Target, a DUF538 domain-containing protein from Brassicaceae: MSTQETKQDQREGAEIFNGGSVCKQKADEILSTMNLPKGLLPLDTMTEIGFNKSTGYFWIKMKNKVQHRFKGIGKTVSYDSEVTAFVENRRMRTITGIKSKELLIWFTVSEIFVDEQDPKQISFANPTGLARSFLVSAFEEEK

Starting binder, a nanobody: DVQLVESGGGLVQPGGSLRLSCAASESFSINTILAWYRQGPGEQRELVAVILGTTLQGYADSVKGRFTISRDNAKNMVYLLMSNLRPEDTAVYYCNRGDLLPWGQGTQVTVSS

Folding the sequences together gives this model.
Amino acid sequence: MSTQETKQDQREGAEIFNGGSVCKQKADEILSTMNLPKGLLPLDTMTEIGFNKSTGYFWIKMKNKVQHRFKGIGKTVSYDSEVTAFVENRRMRTITGIKSKELLIWFTVSEIFVDEQDPKQISFANPTGLARSFLVSAFEEEK
Amino acid sequence: DVQLVESGGGLVQPGGSLRLSCAASESFSINTILAWYRQGPGEQRELVAVILGTTLQGYADSVKGRFTISRDNAKNMVYLLMSNLRPEDTAVYYCNRGDLLPWGQGTQVTVSS
């Protein structure tokens, strides 16, 4: 059961939605239900979204890669045409397809989480555990 | 108040090397971005190199392959090792936490043929 997981295995049993407005509505619902700011995925061009309620496995597909500048933090975030993660309460983990521009560094985002001790803070972490923290409000104003 | 003090500048011939140091008055988290900037005569200050943690580094194209940024968290130090220096590297060099702190006095690097 845990020897090897693939995208295909993780998508078994997931609810899948297609169409731009439906994808946006569903993404907002999933993020809100998991106590994550809706502005984390400011993506108007989604064509498919999937979510497995039992495992938390989540994916979105877009026609093209998207870059978005978050004015509240002065950073540009890149979203690949396919983004995957496991979504749980206040946390997205094992993320693929997201990078942030930190001055001269492209920072791979593997985890996003709202701080348990200070829920006004949200952090973006890379695979080695280096993290950058911001105000949650910066992602709610970026609709 | 965190203060950053730059040192290690000087006069050097083209092709030479210098190591700049930046001493911080307090420790920074390993998650803090630290950076070197420079300002040449009559020019605007420009970003030269950045480091996040001890292993994630970025460089301006003009210095890539010649400059190396590093940090020693135990000593609260950030370094810029400059190699194969050119006259156009002549500038006052500043370190900062991203661009968030007041600028220090900097350290002058002069590359003279």

The target's site is a mostly greasy strip. Strand residues Ile105, Phe107, Leu130 and Ala131 and loop residues Leu103 and Leu104 offer hydrophobic surface, while Glu102 and Arg132 add opposite charges. Asn126 and Gly129 lie nearby.

The starting nanobody meets this strip mainly through CDR1 and CDR2, two of its variable loops. In CDR1, Ile30 rests on the target's Leu130, Asn31 hydrogen-bonds to the target's backbone, and Ile33 sits against Glu102 and Arg132. In CDR2, Val50, Leu52 and Leu56 cover hydrophobic residues. Leu47, from the framework, covers Leu103 and Leu104. Binder numbering simply runs along the chain.

Structures and binding effects here are presumably sensible guesses by a structure prediction model; none of them was measured. Each trial starts from the current lead, the best design so far.

## Trial 1

What happens when CDR1 takes Asn31 to Ile and Thr32 to Gln, while CDR2 takes Leu56 to Met and Gln57 to Met?

Result: predicted affinity falls sharply, and the starting design stays the current lead. Asn31 had used its side chain to hydrogen-bond to the backbone of the target's Ala131, and its own backbone to bond to Arg132. Ile31 keeps no steady contact. Met56 still reaches Ile105 but swaps Leu130 for Phe107. A likely factor is that an Ile side chain cannot hydrogen-bond, though four substitutions share the loss.

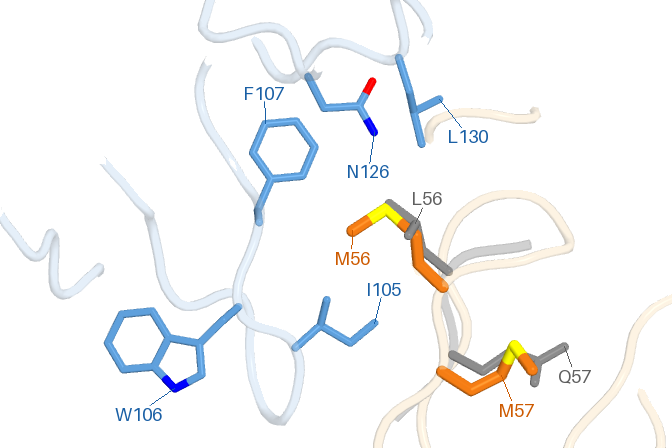
Close-up of Leu56 to Met and Gln57 to Met near target residues Ile105, Phe107 and Leu130, with the old side chains gray, the new ones orange and the target's residues blue. Each close-up shows one of several predicted models, with close polar atoms joined by dashes; the text counts only contacts that most of the models share.

## Trial 2

Can CDR1 accept Thr32 to Asp, Ile33 to Leu and Leu34 to Met, together with Leu52 to Phe in CDR2?

Result: this variant comes out ahead in the prediction and becomes the current lead. Phe52 keeps the target's Phe107 and Arg132 and adds Leu130. Leu33 keeps Glu102 and Arg132 and adds Leu103. Asp32 makes only the slight contact with Arg132 that Thr32 made, and position 34 has no steady contact before or after. The larger, aromatic Phe probably covers more of the greasy strip, but the gain belongs to the set.

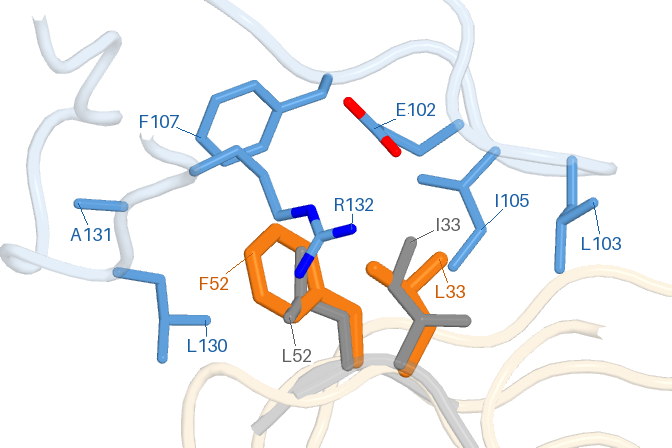
Close-up of Leu52 to Phe and Ile33 to Leu, with target residues Glu102, Leu103, Phe107, Leu130 and Arg132.

## Trial 3

What if Asn31 becomes Ser, Asp32 becomes Gln and Phe52 becomes Tyr?

Result: there is a large predicted loss, so the current lead stands. The model no longer places the binder dependably, and new contacts cannot be read. At stake were Asn31's hydrogen bonds and Phe52's cover over the target's Phe107, Leu130 and Arg132. Tyr is still aromatic but brings a polar hydroxyl, which may suit this greasy patch less well.

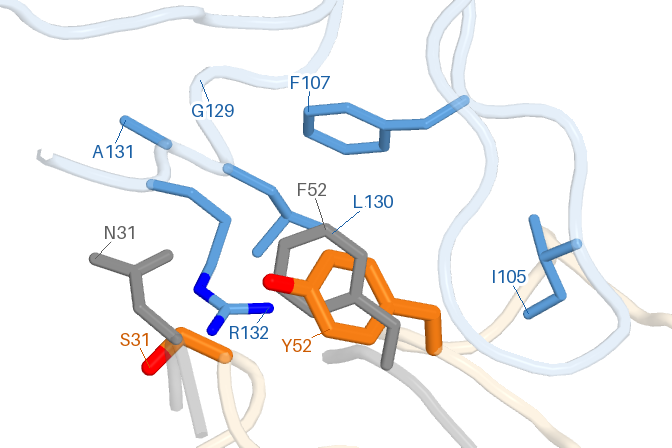
Close-up of Phe52 to Tyr and Asn31 to Ser, with target residues Phe107, Leu130, Ala131 and Arg132.

## Trial 4

How does the current lead respond to Phe52 to Leu and Gly53 to Ser in CDR2, plus Gly98 to Asn in CDR3?

Result: predicted affinity drops by a large margin; nothing is carried forward. No reliable pose remains to compare. Gly53 and Gly98 had made only slight contacts, with the target's Leu130 and Leu103, whereas Phe52 had covered three residues. Leu is hydrophobic but smaller and not aromatic, so lost coverage is a plausible part of the story.

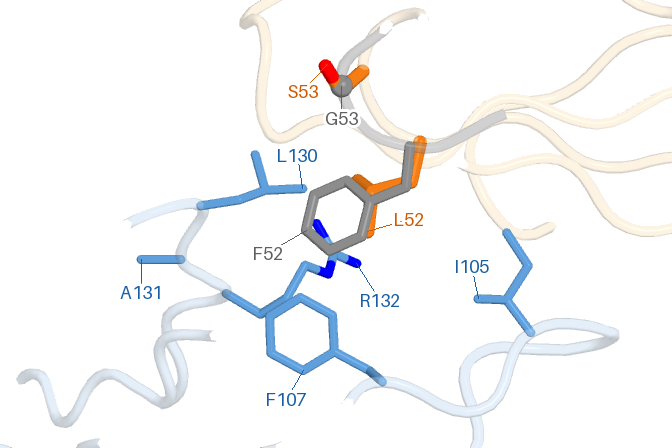
Close-up of Phe52 to Leu and Gly53 to Ser, with target residues Phe107, Leu130 and Arg132.

## Trial 5

Would Val50 to Ile, Leu56 to Arg and Tyr59 to Phe in CDR2 combine well with Gly98 to Lys in CDR3?

Result: the variant lands far behind in the prediction, and the current lead is kept. Val50 had lain against the target's Leu103, Leu104 and Ile105, and Leu56 against Leu130. Their replacements have no trustworthy placement. Arg56 and Lys98 probably hurt by bringing positive charge to hydrophobic neighbors.

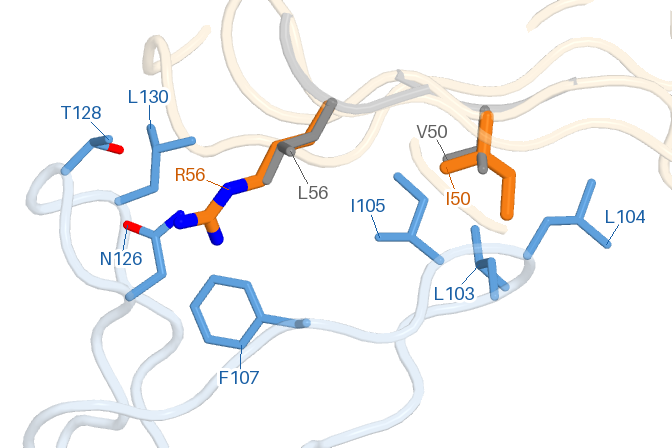
Close-up of Val50 to Ile and Leu56 to Arg, laid onto the earlier design's pose, with target residues Leu103, Leu104, Ile105 and Leu130.

## Trial 6

Does a larger CDR1 side chain, Asn31 to Tyr, work alongside Leu56 to Val and Tyr59 to Gln in CDR2?

Result: a steep predicted loss follows, leaving the current lead in place. Asn31's bonds to the target's Ala131 and Arg132 can no longer be traced, because the modelled pose is unreliable. Tyr is much bulkier than Asn and may not fit the same space, though the two CDR2 substitutions could also contribute.

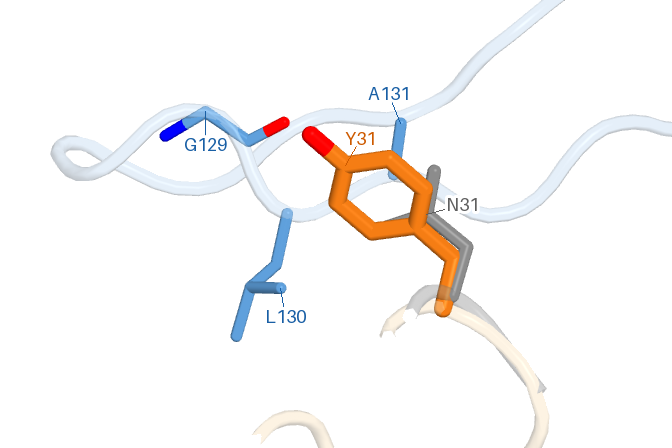
Close-up of Asn31 to Tyr, laid onto the earlier design's pose, with target residues Gly129, Leu130 and Ala131.

## Trial 7

What becomes of the design with Asn31 to Arg, Phe52 to Gly and Tyr59 to Asn?

Result: predicted affinity falls a long way, and the current lead is unchanged. The model offers no dependable arrangement. Gly52 has no side chain with which to replace Phe52's cover over the target's Phe107, Leu130 and Arg132, a likely cost, but Arg31 cannot be cleared of blame.

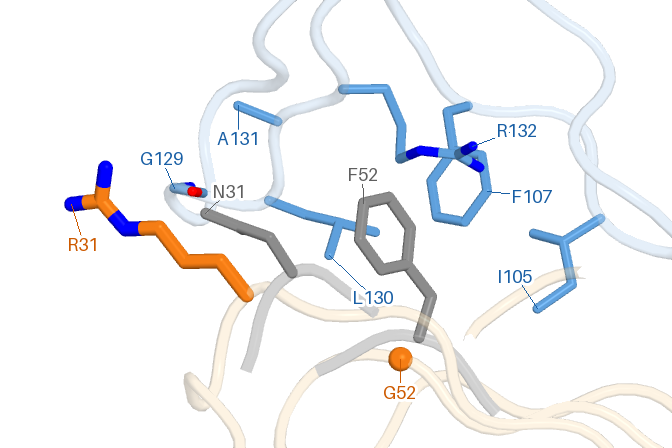
Close-up of Asn31 to Arg and Phe52 to Gly, with target residues Phe107, Leu130, Ala131 and Arg132.

## Trial 8

Can the interface absorb Leu33 to Pro, Phe52 to Arg and Tyr59 to Trp?

Result: the set comes out far behind in the prediction and is dropped. Leu33 had rested on the target's Glu102, Leu103 and Arg132, and Phe52 had also touched Arg132; neither replacement is placed with confidence. Arg52 would bring positive charge toward the target's own Arg132, which probably disfavors the pairing.

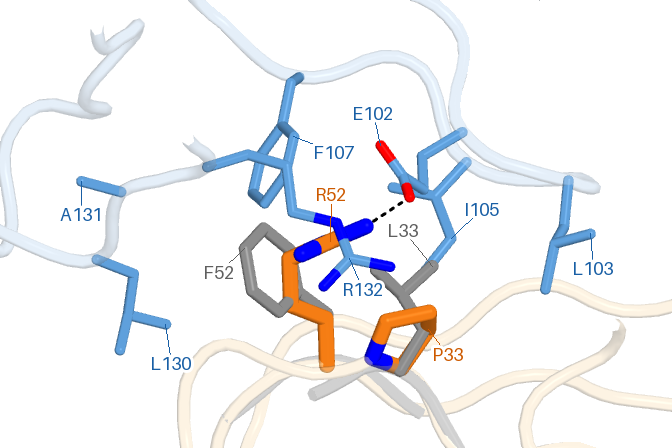
Close-up of Phe52 to Arg and Leu33 to Pro, with target residues Glu102, Leu103, Phe107, Leu130 and Arg132.

## Trial 9

Is more hydrophobic bulk useful, with Leu56 to Ile, Gly58 to Val and Tyr59 to Leu in CDR2, and Gly98 to Leu in CDR3?

Result: the prediction shows a large loss, so the current lead remains. Gly58 had lightly touched the target's Leu104 and Ile105, and Gly98 its Leu103. Greasy side chains match those neighbors in character, yet the pose becomes uncertain. Size may be the trouble where Gly had been.

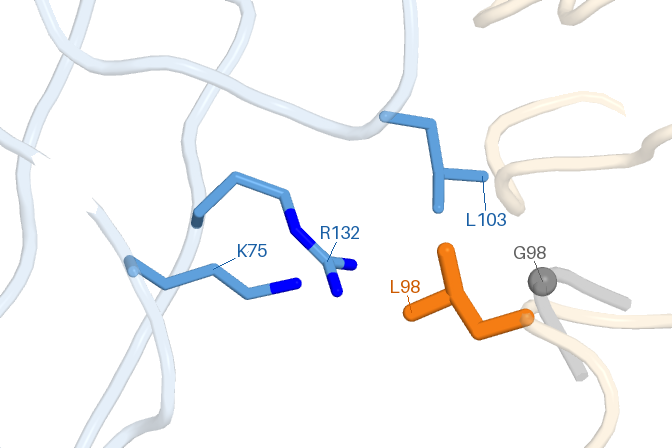
Close-up of Gly98 to Leu, laid onto the earlier design's pose, with target residues Lys75, Leu103 and Arg132.

## Trial 10

What does Leu33 to Glu do in CDR1 when CDR2 also takes Gly53 to Val, Gln57 to Ile and Gly58 to Leu?

Result: predicted affinity is much lower, and no substitution is kept. Leu33's contacts with the target's Glu102, Leu103 and Arg132 give way to an unreliable pose. Glu33 could attract Arg132 but would repel Glu102, so its charge is a doubtful fit; the three CDR2 changes cloud the cause.

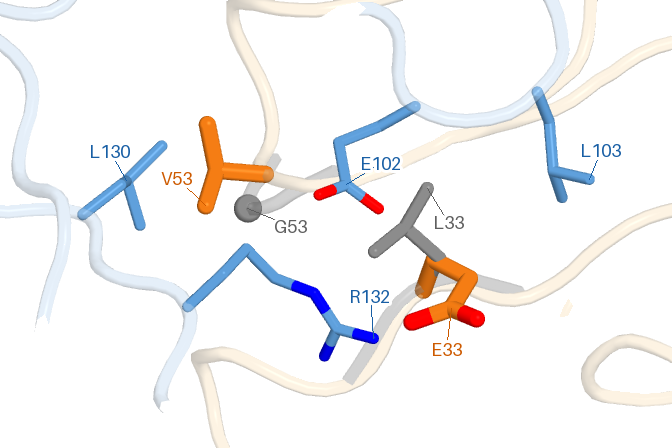
Close-up of Leu33 to Glu and Gly53 to Val, laid onto the earlier design's pose, with target residues Glu102, Leu103, Leu130 and Arg132.

## Trial 11

How well do Ile30 to Tyr, Leu33 to Val, Val50 to Thr and Tyr59 to Asn work together?

Result: there is a plain predicted loss, and the current lead holds. This time the contacts remain readable. Val33 and Thr50 keep their predecessors' target neighbors, and Asn59 still just reaches Leu104. Tyr30, however, has only a slight hold on Leu130, and Asn31's backbone loses its hydrogen bond to Arg132. Phe52 gains Glu102. Thr50's polarity against hydrophobic neighbors may add to the cost.

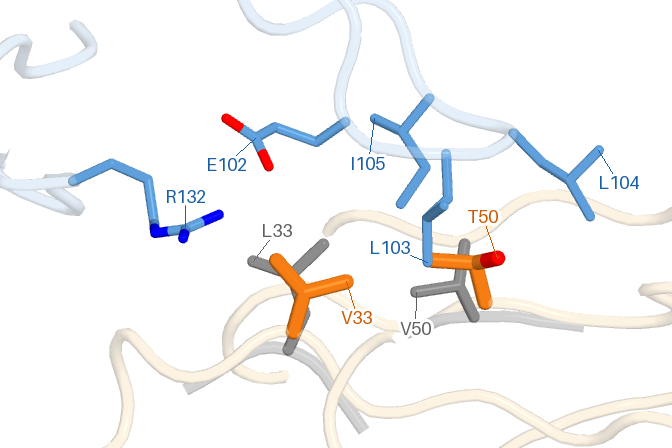
Close-up of Val50 to Thr and Leu33 to Val, with target residues Glu102, Leu103, Leu104, Ile105 and Arg132.

## Trial 12

What if Ile30 becomes Tyr, Leu33 becomes Arg, Phe52 becomes Tyr and Gly58 becomes Lys?

Result: the variant falls far behind in the prediction and is set aside. The former contacts of Ile30, Leu33 and Phe52 cannot be followed into a dependable new pose. Arg33 might attract the target's Glu102, but it would also face Arg132, where like charges repel.

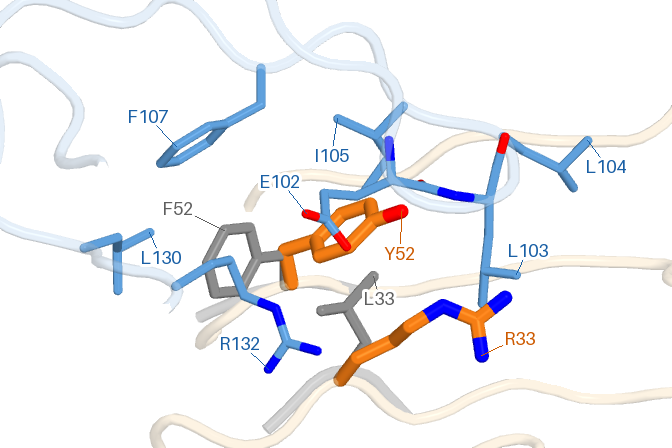
Close-up of Phe52 to Tyr and Leu33 to Arg, laid onto the earlier design's pose, with target residues Glu102, Leu103, Phe107, Leu130 and Arg132.

## Trial 13

Could three reductions in size, Phe28 to Leu in CDR1 and Gln57 to Thr and Gly58 to Ala in CDR2, change the picture?

Result: they do not all shrink, since Ala is larger than Gly, but the set brings a predicted gain and becomes the current lead. Ala58 now sits firmly on the target's Leu104 and Ile105, which Gly58 only grazed. Thr57 keeps a slight contact with Ile105, and position 28 has none. Leu33 and Val50 both let go of Leu103. Ala's small hydrophobic side chain plausibly helps.

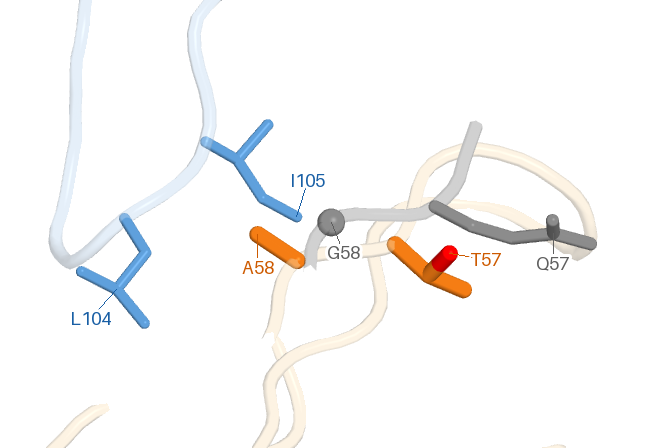
Close-up of Gly58 to Ala and Gln57 to Thr, with target residues Leu104 and Ile105.

## Trial 14

Can three hydrophobic swaps in CDR2, Val50 to Leu, Phe52 to Leu and Leu56 to Ile, serve the current lead?

Result: predicted affinity falls heavily, and the swaps are discarded. In the lead, Phe52 covers the target's Ile105, Phe107, Leu130, Ala131 and Arg132; the variant has no reliable pose. Leu52 stays greasy but lacks Phe's size and aromatic ring, a probable weakness.

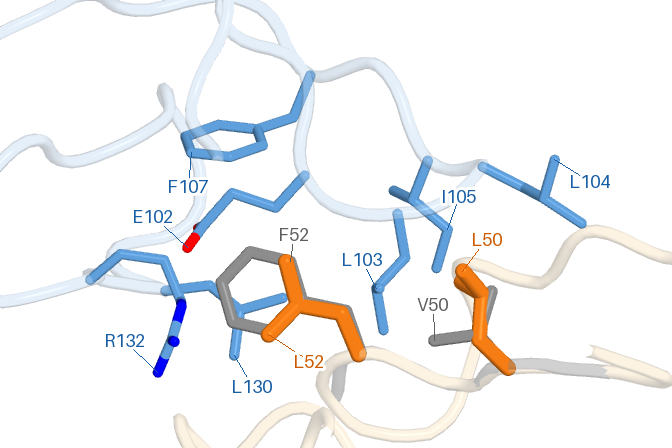
Close-up of Phe52 to Leu and Val50 to Leu, laid onto the earlier design's pose, with target residues Leu104, Ile105, Phe107, Leu130 and Arg132.

## Trial 15

What follows from Phe52 to Asn, Gly53 to Ile, Leu56 to Val and Thr57 to Val?

Result: the prediction gives another large loss, and the current lead survives. Phe52's broad cover is replaced by a residue the model cannot place confidently. Asn is small and polar, which probably suits the target's Ile105, Phe107 and Leu130 poorly.

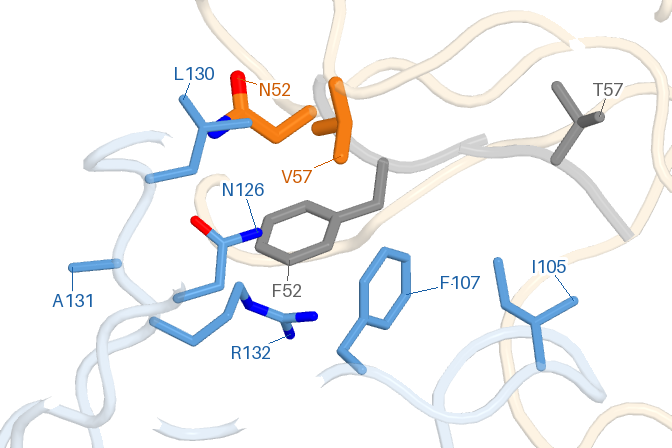
Close-up of Phe52 to Asn and Thr57 to Val, with target residues Ile105, Phe107, Leu130, Ala131 and Arg132.

## Trial 16

Do Ala35 to Leu, Phe52 to Gln, Leu56 to Trp and Thr57 to Trp make a workable combination?

Result: this one comes out far behind in the prediction, so nothing changes in the lead. Ala35, Leu56 and Thr57 had made only slight target contacts, while Phe52 had made many; the new pose is too uncertain to trace any. Gln52 likely loses out as a polar, non-aromatic side chain on a greasy patch.

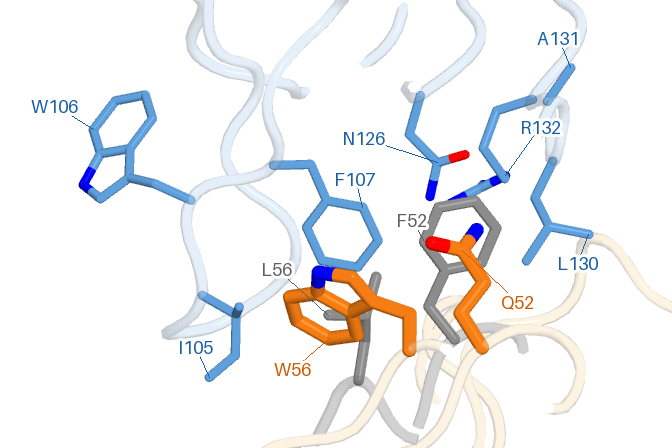
Close-up of Phe52 to Gln and Leu56 to Trp, with target residues Ile105, Phe107, Leu130, Ala131 and Arg132.

## Trial 17

Does the current lead accept Ala35 to Gly, Phe52 to Trp and Gly98 to Ile?

Result: predicted affinity falls by a large margin, and the lead is retained. Trp52 keeps the target's Phe107, Leu130, Ala131 and Arg132 but loses Ile105. Ile98 gains a firmer contact with Leu103. Leu33 also gains Leu103 while losing Arg132, and Gly35 touches nothing steadily. These modest exchanges do not fully explain so large a drop.

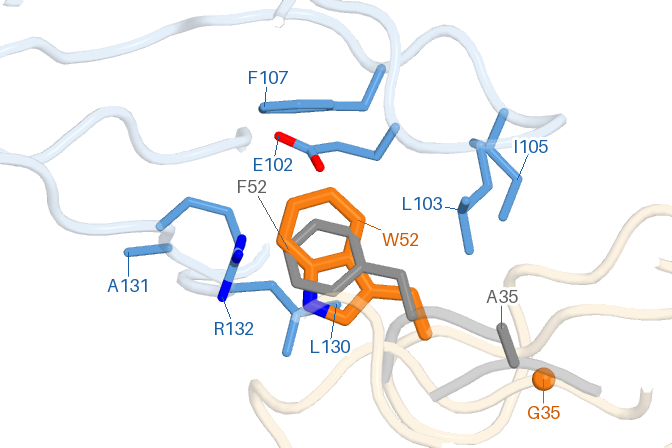
Close-up of Phe52 to Trp and Ala35 to Gly, with target residues Leu103, Ile105, Phe107, Leu130, Ala131 and Arg132.

## What this target wants from a binder

The overall best is the design from Trial 13, which also carries the Trial 2 substitutions. It is predicted to bind better than the start, with moderate confidence in its interface.

Final binder: DVQLVESGGGLVQPGGSLRLSCAASESLSINDLMAWYRQGPGEQRELVAVIFGTTLTAYADSVKGRFTISRDNAKNMVYLLMSNLRPEDTAVYYCNRGDLLPWGQGTQVTVSS

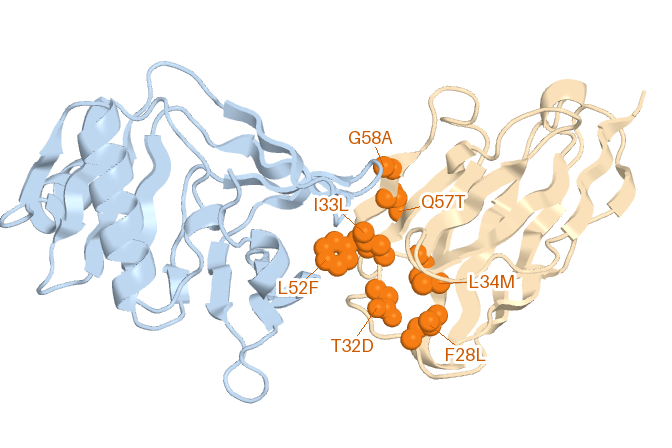
The whole final complex, with the target pale blue, the binder pale orange and the side chains that differ from the start shown as orange spheres.

The predictions favor a hydrophobic surface anchored by a few specific contacts. Position 52 is central: Phe covers the target's Ile105, Phe107, Leu130, Ala131 and Arg132. Every replacement tried there, whether smaller, polar, charged or a different aromatic, came with a large predicted loss, though always alongside other substitutions.

Position 31 favors Asn, which hydrogen-bonds to the target's backbone at Ala131; Ile, Ser, Tyr and Arg all appeared in much weaker sets. Position 33 favors Leu beside Glu102 and Arg132. Val kept those contacts in a set with a smaller loss, while Pro, Glu and Arg belonged to sets that fell further.

Ile30, Leu47 and Val50 supply further hydrophobic cover. Position 58 appears to favor a small side chain: Ala was in a winning set, while Val, Leu and Lys were in losing ones. Gly53 and Gly98 are also best left alone on this evidence.

What to avoid, then, is charge or extra bulk pressed into the greasy strip, and the loss of Asn31 or Phe52. Because substitutions were always tried together, these are leanings rather than proven rules for single positions.